Biochemist: A methionine near the start of a helix marks this site, with leucines and acidic residues following it. The target is a bacterial carrier domain-containing protein, possibly just one domain of it, and the binder is a nanobody.

Target sequence: MIKDIVFEAVKSVNKELKNKDLEVVSEETILFERLDSMAILDLILEIEGSIQVEYGRYIQVADDTMMDAIKTPFKTVGTLVEFIEGKV

Starting nanobody: EVQLVESGGGLVQAGGSLRLSCAASGSLSSVRLSRWYRQAPGKQRELVASIIGSGRTLYVDSVKGRFTISRDNAENTLYLQMNSLKPEDTAVYYCWDFDMELTHEFYWGQGTQVTVSS

Folding the sequences together gives this model.
Amino acid sequence: MIKDIVFEAVKSVNKELKNKDLEVVSEETILFERLDSMAILDLILEIEGSIQVEYGRYIQVADDTMMDAIKTPFKTVGTLVEFIEGKV
Amino acid sequence: EVQLVESGGGLVQAGGSLRLSCAASGSLSSVRLSRWYRQAPGKQRELVASIIGSGRTLYVDSVKGRFTISRDNAENTLYLQMNSLKPEDTAVYYCWDFDMELTHEFYWGQGTQVTVSS
């Protein structure tokens, strides 16, 4: 499931960040305000890699609105899940 | 103002190697996502490999173990080392860059042809 992939990807990226606000992940978990640009890139590669493993195909998660605080799909875990599910 | 220019394509026999280069003209930040895509005749453009500033990479399954993406930050150049080439690798190869911090834009190169003969 896309939700499980995103949850595990956030946890995986957080192994390096060690951000307490990201230790318990839910759809309400805030991402954009808590992650720097490099962490967002790490998250993208983690998710895209996991999608390829599970679904056998590439789905691009990077988006040209992702640094736009209003339009970004990366506001929360939930918004990111919905964005990716719209591509499956 | 940022332009990506690929080079290193050409004709090679199956089993051979090529090294593609992608030079960026203009300023790009070190916080960026860099990729190679390819497009074979009659097919959709597909991802080949990705790299980010930390050195972390992602490869599609069809090229794992044969292709290596790398980046020279000092020369602002992206590379794709392609070994053990197969006729199925024949395509126009495009570099792609997304600058996370300076421009927030996607950039595409114009492409370089790779032809692998049997």
């Amino acid at each position: 499931m896309i939700k499980d992939i995103v949850f595990e990807a956030v946890k995986s990226v957080n192994k390096e960040l060690k951000n307490k606000d990201l230790e318990v992940v839910s759809e309400e978990t805030i991402l954009f305000e808590r992650l720097d640009s490099m962490a967002i890139l790490d998250l993208i590669l983690e998710i895209e890699g996991s999608i390829q493993v599970e679904y056998g195909r590439y789905i691009q998660v990077a988006d040209d609105t992702m640094m736009d605080a209003i339009k970004t799909p990366f506001k929360t875990v939930g918004t990111l899940v919905e964005f990716i599910e719209g591509k499956v | 103002e940022v332009q990506l220019v690929e080079s290193g394509g050409g004709l090679v026999q199956a089993g051979g190697s090529l090294r593609l280069s992608c030079a960026a003209s203009g300023s790009l930040s070190s916080v960026r996502l860099s990729r190679w895509y390819r497009q074979a005749p009659g097919k959709q453009r597909e991802l080949v490999a990705s790299i980010i500033g930390s050195g972390r990479t992602l490869y599609v399954d069809s090229v794992k173990g044969r292709f290596t993406i790398s980046r020279d930050n000092a020369e602002n150049t992206l590379y794709l080392q392609m070994n053990s080439l197969k006729p199925e690798d024949t395509a126009v190869y495009y570099c792609w860059d997304f600058d996370m911090e300076l421009t927030h834009e996607f950039y595409w190169g114009q492409g370089t042809q790779v032809t692998v003969s049997s």

How do they meet?

Structural biologist: The nanobody's CDR2 lies along the target helix bearing Met38, Leu41, Asp42 and Leu45, while CDR3 reaches target Met66 and Met67. Numbering is sequential along each chain, with no antibody scheme. All structures and binding effects here are computed, not measured.

Biochemist: We'll call the best design so far the reference, and make each swap in that nanobody. What does R35K do?

Structural biologist: Arg35 in CDR1 forms a salt bridge with target Glu48 and hydrogen bonds with Tyr58 and Gln60. Lysine is predicted to impair binding. It keeps Glu48 and Tyr58 but loses Gln60, and bonds to target Gln52 and Ser37 disappear elsewhere. Charge alone apparently cannot replace arginine's longer, branched donor group.

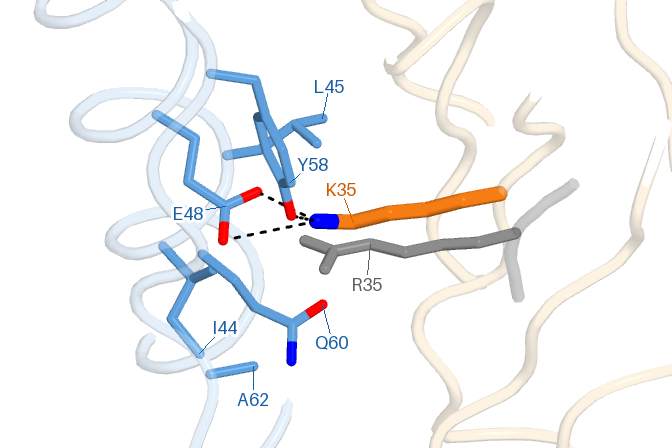
R35K beside target Glu48, Tyr58 and Gln60, with the old side chain gray, the new one orange and target residues blue. Dashes in these pictures mark polar contacts in a single prediction; the discussion ignores those that don't recur across predictions.

Biochemist: What about V31L+S54K?

Structural biologist: Val31 in CDR1 rests against target Ser37 and Met38, while Ser54 in CDR2 grazes Met38 and Asp42. The pair is predicted to destabilize the complex. Lys54 contacts Met38 and forms salt bridges with target Glu16 and Asp42, but Leu31 only brushes Met38, and bonds to target Gln60 and Gln52 vanish. The losses may outweigh the gains, though neither swap is isolated.

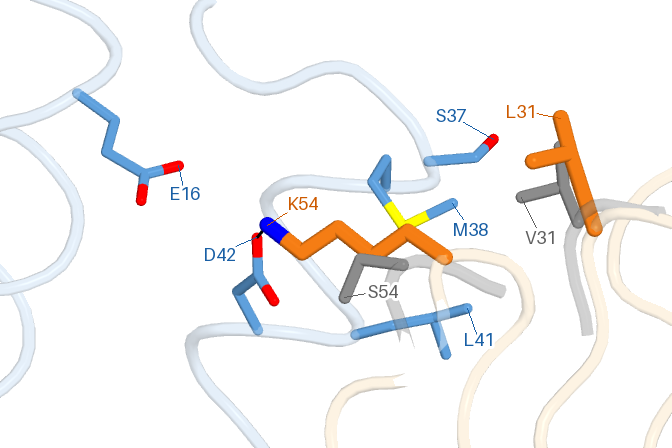
V31L+S54K with target Glu16, Ser37, Met38 and Asp42.

Biochemist: And S54N+L102Y?

Structural biologist: Ser54 has only those faint contacts, and Leu102 in CDR3 has no steady partner. This candidate is predicted to improve binding and becomes the reference. Asn54 lies against target Met38 and hydrogen-bonds to Asp42, while Tyr102 finds no lasting contact. Asparagine offers the visible explanation, but the swaps arrive together, so credit is uncertain.

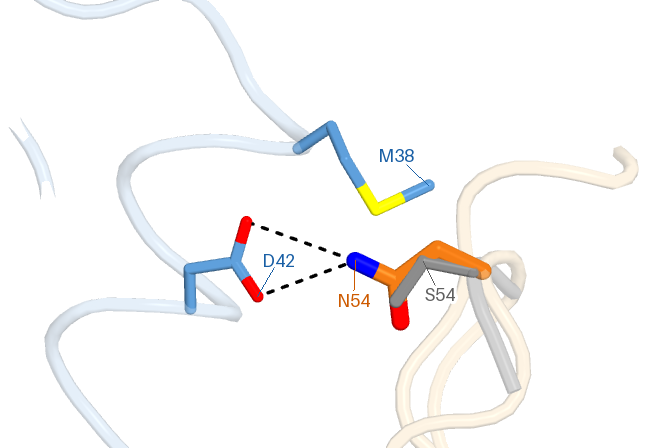
S54N beside target Met38 and Asp42.

Biochemist: How does V31I fare?

Structural biologist: Val31 touches target Ser37 and Met38, and the swap is predicted to leave binding about the same. Isoleucine meets the same partners, so its extra carbon seems to add little. Valine stays.

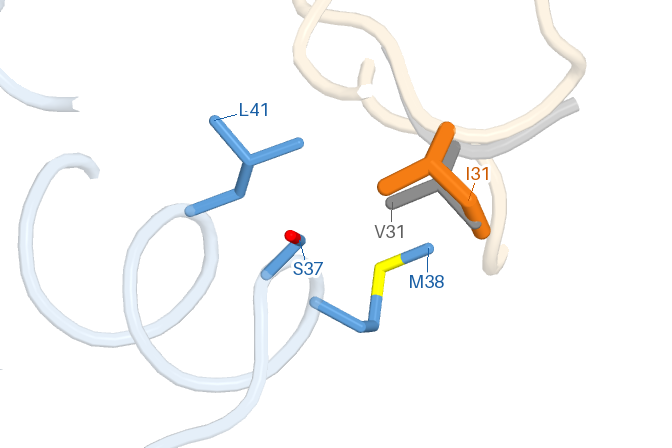
V31I with target Ser37, Met38 and Leu41.

Biochemist: What happens with R35L+Y59T?

Structural biologist: Arg35 now bonds with target Glu48 and Tyr58, and Tyr59 in CDR2 uses its backbone to bond with target Gln52. Together the swaps are predicted to destabilize the complex greatly. Leu35 merely skims Leu45 and Glu48, Thr59 has no steady contact, and the nanobody shifts, taking Asn54 off its partners. Losing the salt bridge is a plausible contributor.

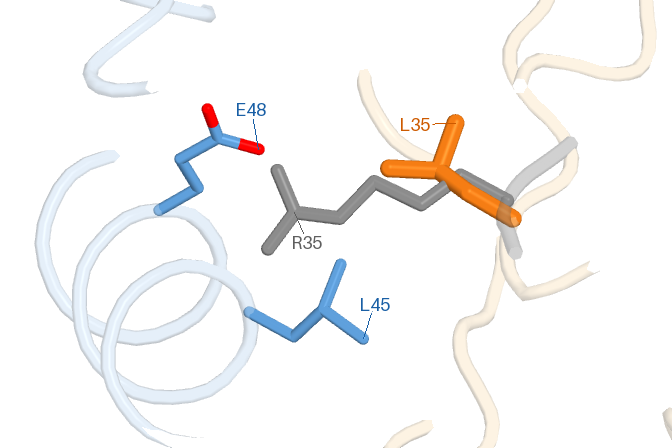
R35L near target Leu45 and Glu48, with the old binder laid onto the new pose.

Biochemist: And R56I, in CDR2?

Structural biologist: Arg56 forms salt bridges with target Asp42 and Glu46, bonds to the Asp42 backbone and lies along Leu45 and Glu46. Isoleucine is predicted to impair binding severely. It scarcely reaches Asp42 and Leu45, and binder Asn54 loses its hydrogen bond. This acidic patch probably needs a long, positive side chain.

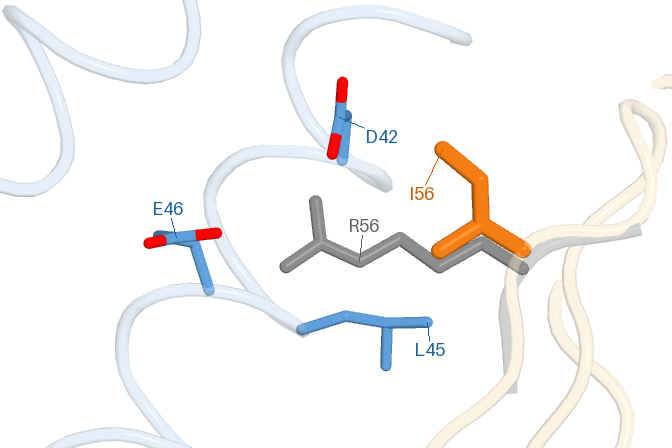
R56I with target Asp42, Leu45 and Glu46.

Biochemist: What does N54E do?

Structural biologist: Asn54 touches target Met38 and bonds to Asp42. Glutamate is predicted to impair binding. It holds no steady contact, perhaps because Asp42 repels its negative charge.

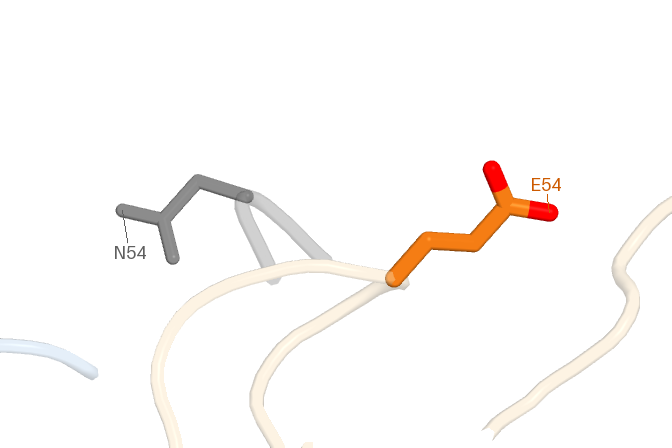
N54E with the old binder laid onto the new pose and no target residue close enough to draw.

Biochemist: What about G53S, next door?

Structural biologist: Gly53 hardly reaches target Met38. Serine is predicted to stabilize the complex and joins the reference. It settles against Met38, so a side chain probably adds useful contact, and replacing flexible glycine may also steady CDR2.

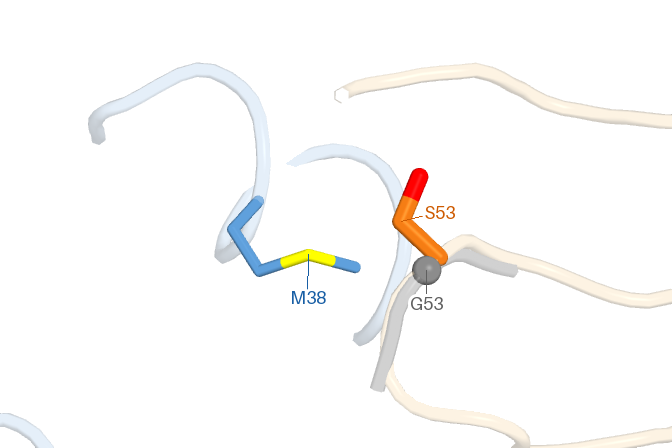
G53S beside target Met38.

Biochemist: How does N54Y compare with that reference?

Structural biologist: Asn54 still engages target Met38 and Asp42, and tyrosine is predicted to destabilize the complex. It touches both and keeps a hydrogen bond to Asp42, but binder Ile52 loses Met38. The ring may disturb the neighbouring packing.

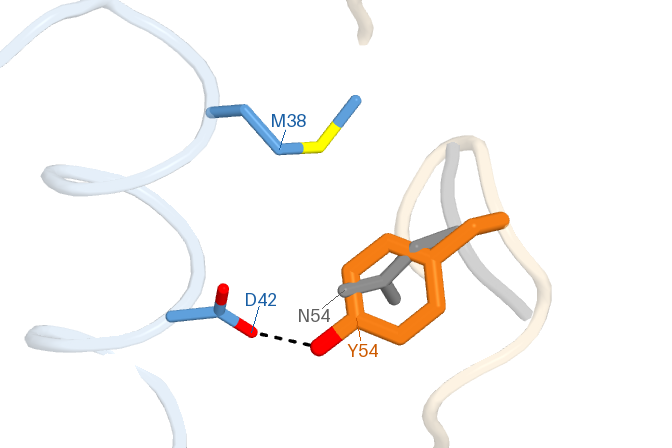
N54Y with target Met38 and Asp42.

Biochemist: And N54S+F106M?

Structural biologist: Asn54 has those same partners, while Phe106 in CDR3 rests against target Asp64. Predicted binding is essentially unchanged, so the reference stays. Ser54 only grazes Met38 and Asp42, and Met106 keeps the Asp64 contact. A loss at one position could mask a gain at the other, or both effects could be small.

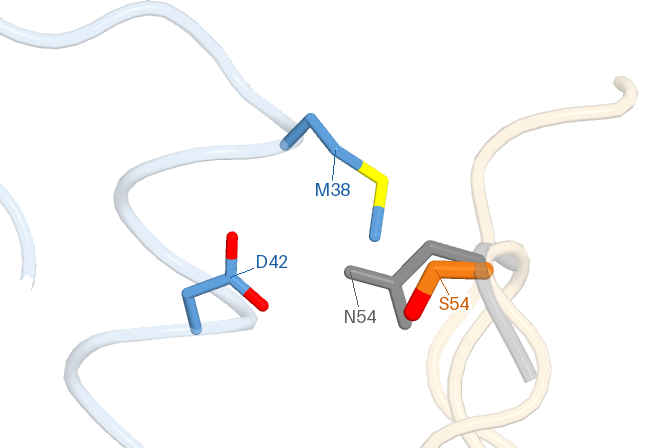
N54S beside target Met38 and Asp42.

Biochemist: What does N54F give?

Structural biologist: It replaces the amide that meets target Met38 and Asp42, and is predicted to impair binding sharply. Phe54 has no stable contact. Unlike tyrosine, it cannot hydrogen-bond to Asp42, which may explain why this ring costs more.

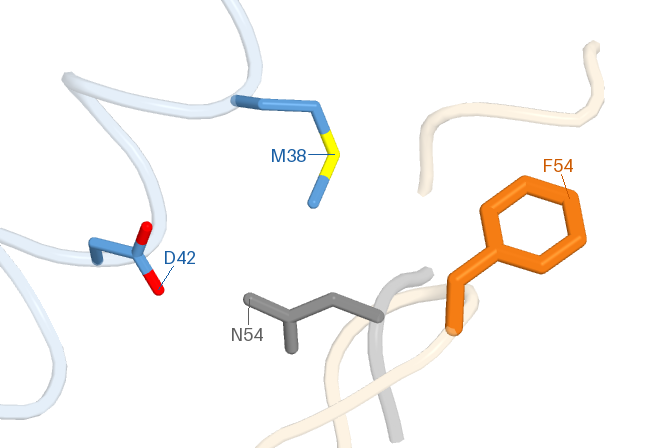
N54F with target Met38 and Asp42.

Biochemist: And F106A?

Structural biologist: Phe106 lies against target Asp64. Alanine is predicted to improve binding, and this candidate becomes the reference. Ala106 scarcely meets Asp64, so no new contact explains the gain. Possibly a large nonpolar ring is a poor neighbour for a carboxylate that prefers water.

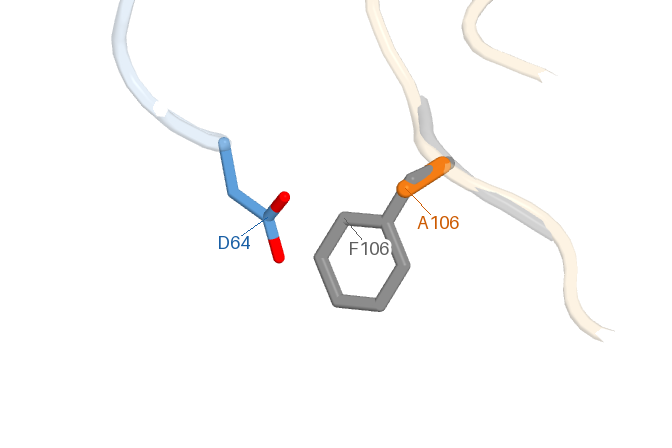
F106A beside target Asp64.

Biochemist: How about R35N?

Structural biologist: Arg35 pairs with target Glu48 and bonds to Tyr58. Asparagine is predicted to destabilize the complex severely. The nanobody cannot be placed reliably, so its new contacts are unknown. A short, neutral amide presumably lacks the necessary reach and charge.

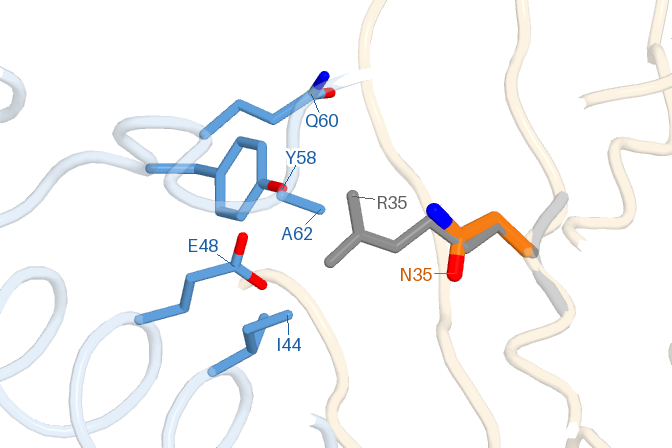
R35N laid onto the earlier design's pose, near target Glu48, Tyr58 and Gln60.

Biochemist: What about R35A+L58A?

Structural biologist: Alongside Arg35's bonds, this changes binder Leu58, which sits against target Leu45 and Glu48. The candidate is predicted to impair binding greatly, and no trustworthy arrangement emerges. Removing arginine could be enough, given R35N, so the leucine's share is unknown.

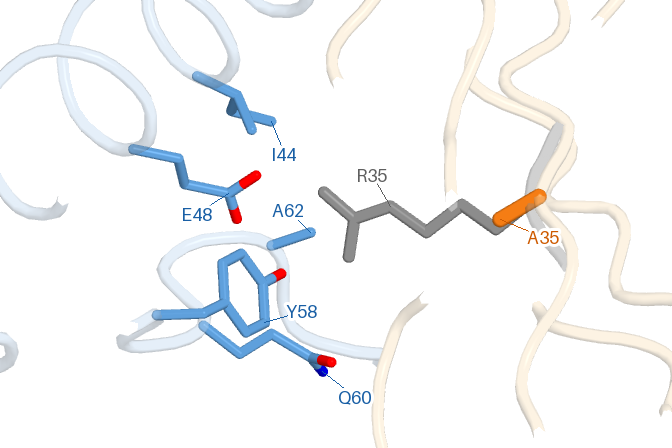
R35A laid onto the earlier design's pose, near target Glu48, Tyr58 and Gln60.

Biochemist: And R56Y?

Structural biologist: Arg56 spans target Asp42, Leu45 and Glu46. Tyrosine is predicted to impair binding. It only brushes Asp42 and Leu45, and, as with isoleucine, the missing salt bridges are the likely cost.

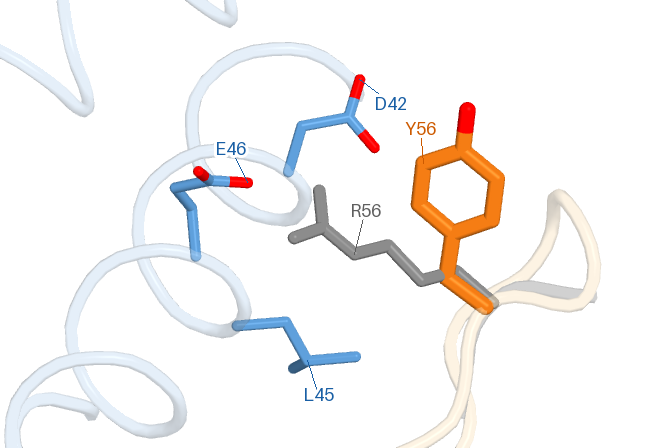
R56Y with target Asp42, Leu45 and Glu46.

Biochemist: What does L33F do in CDR1?

Structural biologist: Leu33 touches target Leu41. Phenylalanine is predicted to destabilize the complex. Yet it reaches target Leu41, Ile44, Leu45, Ala62 and Met66, while binder Glu101 loses Ser37. The contacts don't readily explain the result, though the ring may crowd the interface.

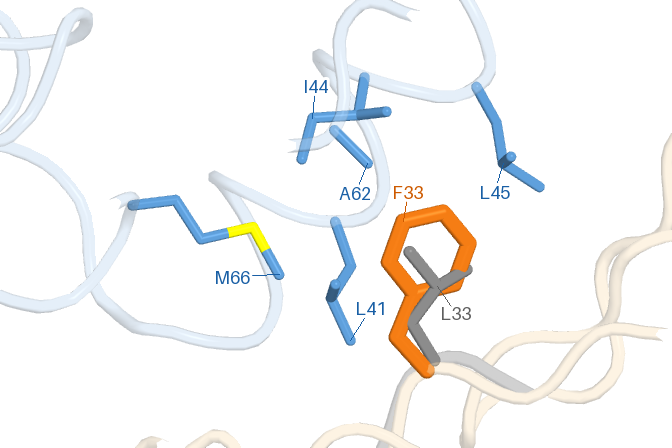
L33F among target Leu41, Ile44, Leu45, Ala62 and Met66.

Biochemist: How does I52F+A106V fare?

Structural biologist: Ile52 in CDR2 nestles among target Met38, Leu41, Asp42 and Leu45, and Ala106 grazes Asp64. The pair is predicted to impair binding severely. Phe52 meets Leu41, Ile44 and Leu45, and Val106 rests against Asp64. Target Tyr58 bonds to binder Ser50 instead of Arg35, and Asn54 loses its partners. The ring may displace CDR2, but valine could also contribute.

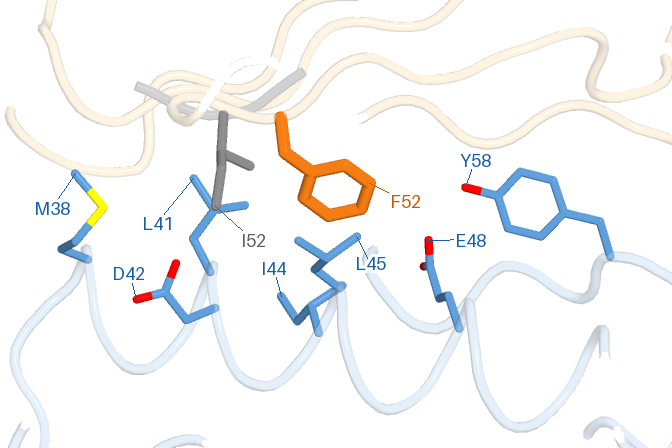
I52F with target Met38, Leu41, Asp42, Ile44 and Leu45.

Biochemist: And S53R?

Structural biologist: Ser53 lies against target Met38. With arginine, predicted stability is much the same, and serine stays. Arg53 keeps that contact, suggesting that quite different side chains can supply it.

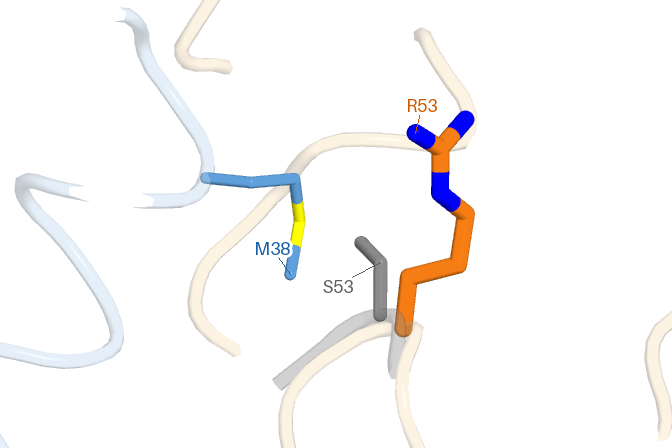
S53R beside target Met38.

Biochemist: What about I52S?

Structural biologist: Ile52 covers target Met38, Leu41, Asp42 and Leu45. Serine is predicted to destabilize the complex greatly. It retains only Leu41, and its binder neighbours suffer too: Ser53 loses Met38, Arg56 its salt bridge to Asp42, and Leu58 its contact with Leu45. Isoleucine's nonpolar bulk probably seats the whole loop.

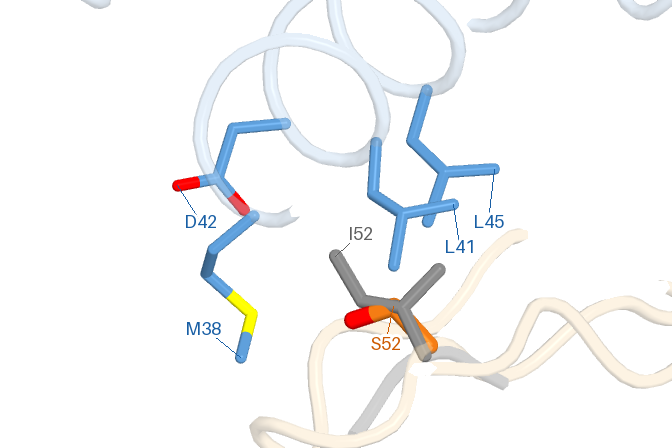
I52S with target Met38, Leu41, Asp42 and Leu45.

Biochemist: Which design comes out best overall?

Structural biologist: The one carrying G53S+S54N+L102Y+F106A. That combination is predicted to improve binding greatly over the start, and its interface is modelled with confidence.

Final nanobody: EVQLVESGGGLVQAGGSLRLSCAASGSLSSVRLSRWYRQAPGKQRELVASIISNGRTLYVDSVKGRFTISRDNAENTLYLQMNSLKPEDTAVYYCWDFDMEYTHEAYWGQGTQVTVSS

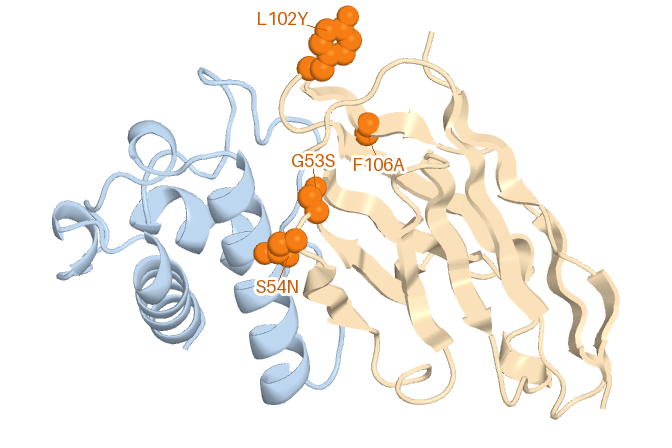
The whole final complex, with the target pale blue, the binder pale orange and side chains that differ from the start as orange spheres.

Biochemist: So what does this target want from a binder?

Structural biologist: The predictions favor nonpolar packing on the helix, flanked by arginines that meet its acids. Binder Arg35 pairs with target Glu48, binder Arg56 pairs with Asp42 and Glu46, and a medium-sized aliphatic residue, Ile52, covers target Leu41 and Leu45. Beside target Met38, they favor serine or arginine over glycine at binder position 53, and a small, neutral hydrogen-bonding residue such as asparagine at 54. Facing target Asp64, alanine is preferred to phenylalanine at 106. Binder Met100 also sits among target Ile40, Leu41, Met66 and Met67, though no swap tests its importance.

The predictions argue against replacing Arg35 or Arg56, even with lysine at 35, against shrinking Ile52 to serine, and against glutamate at 54. They also disfavor aromatic rings at 33, 54 and possibly 52, even when a ring touches more of the target.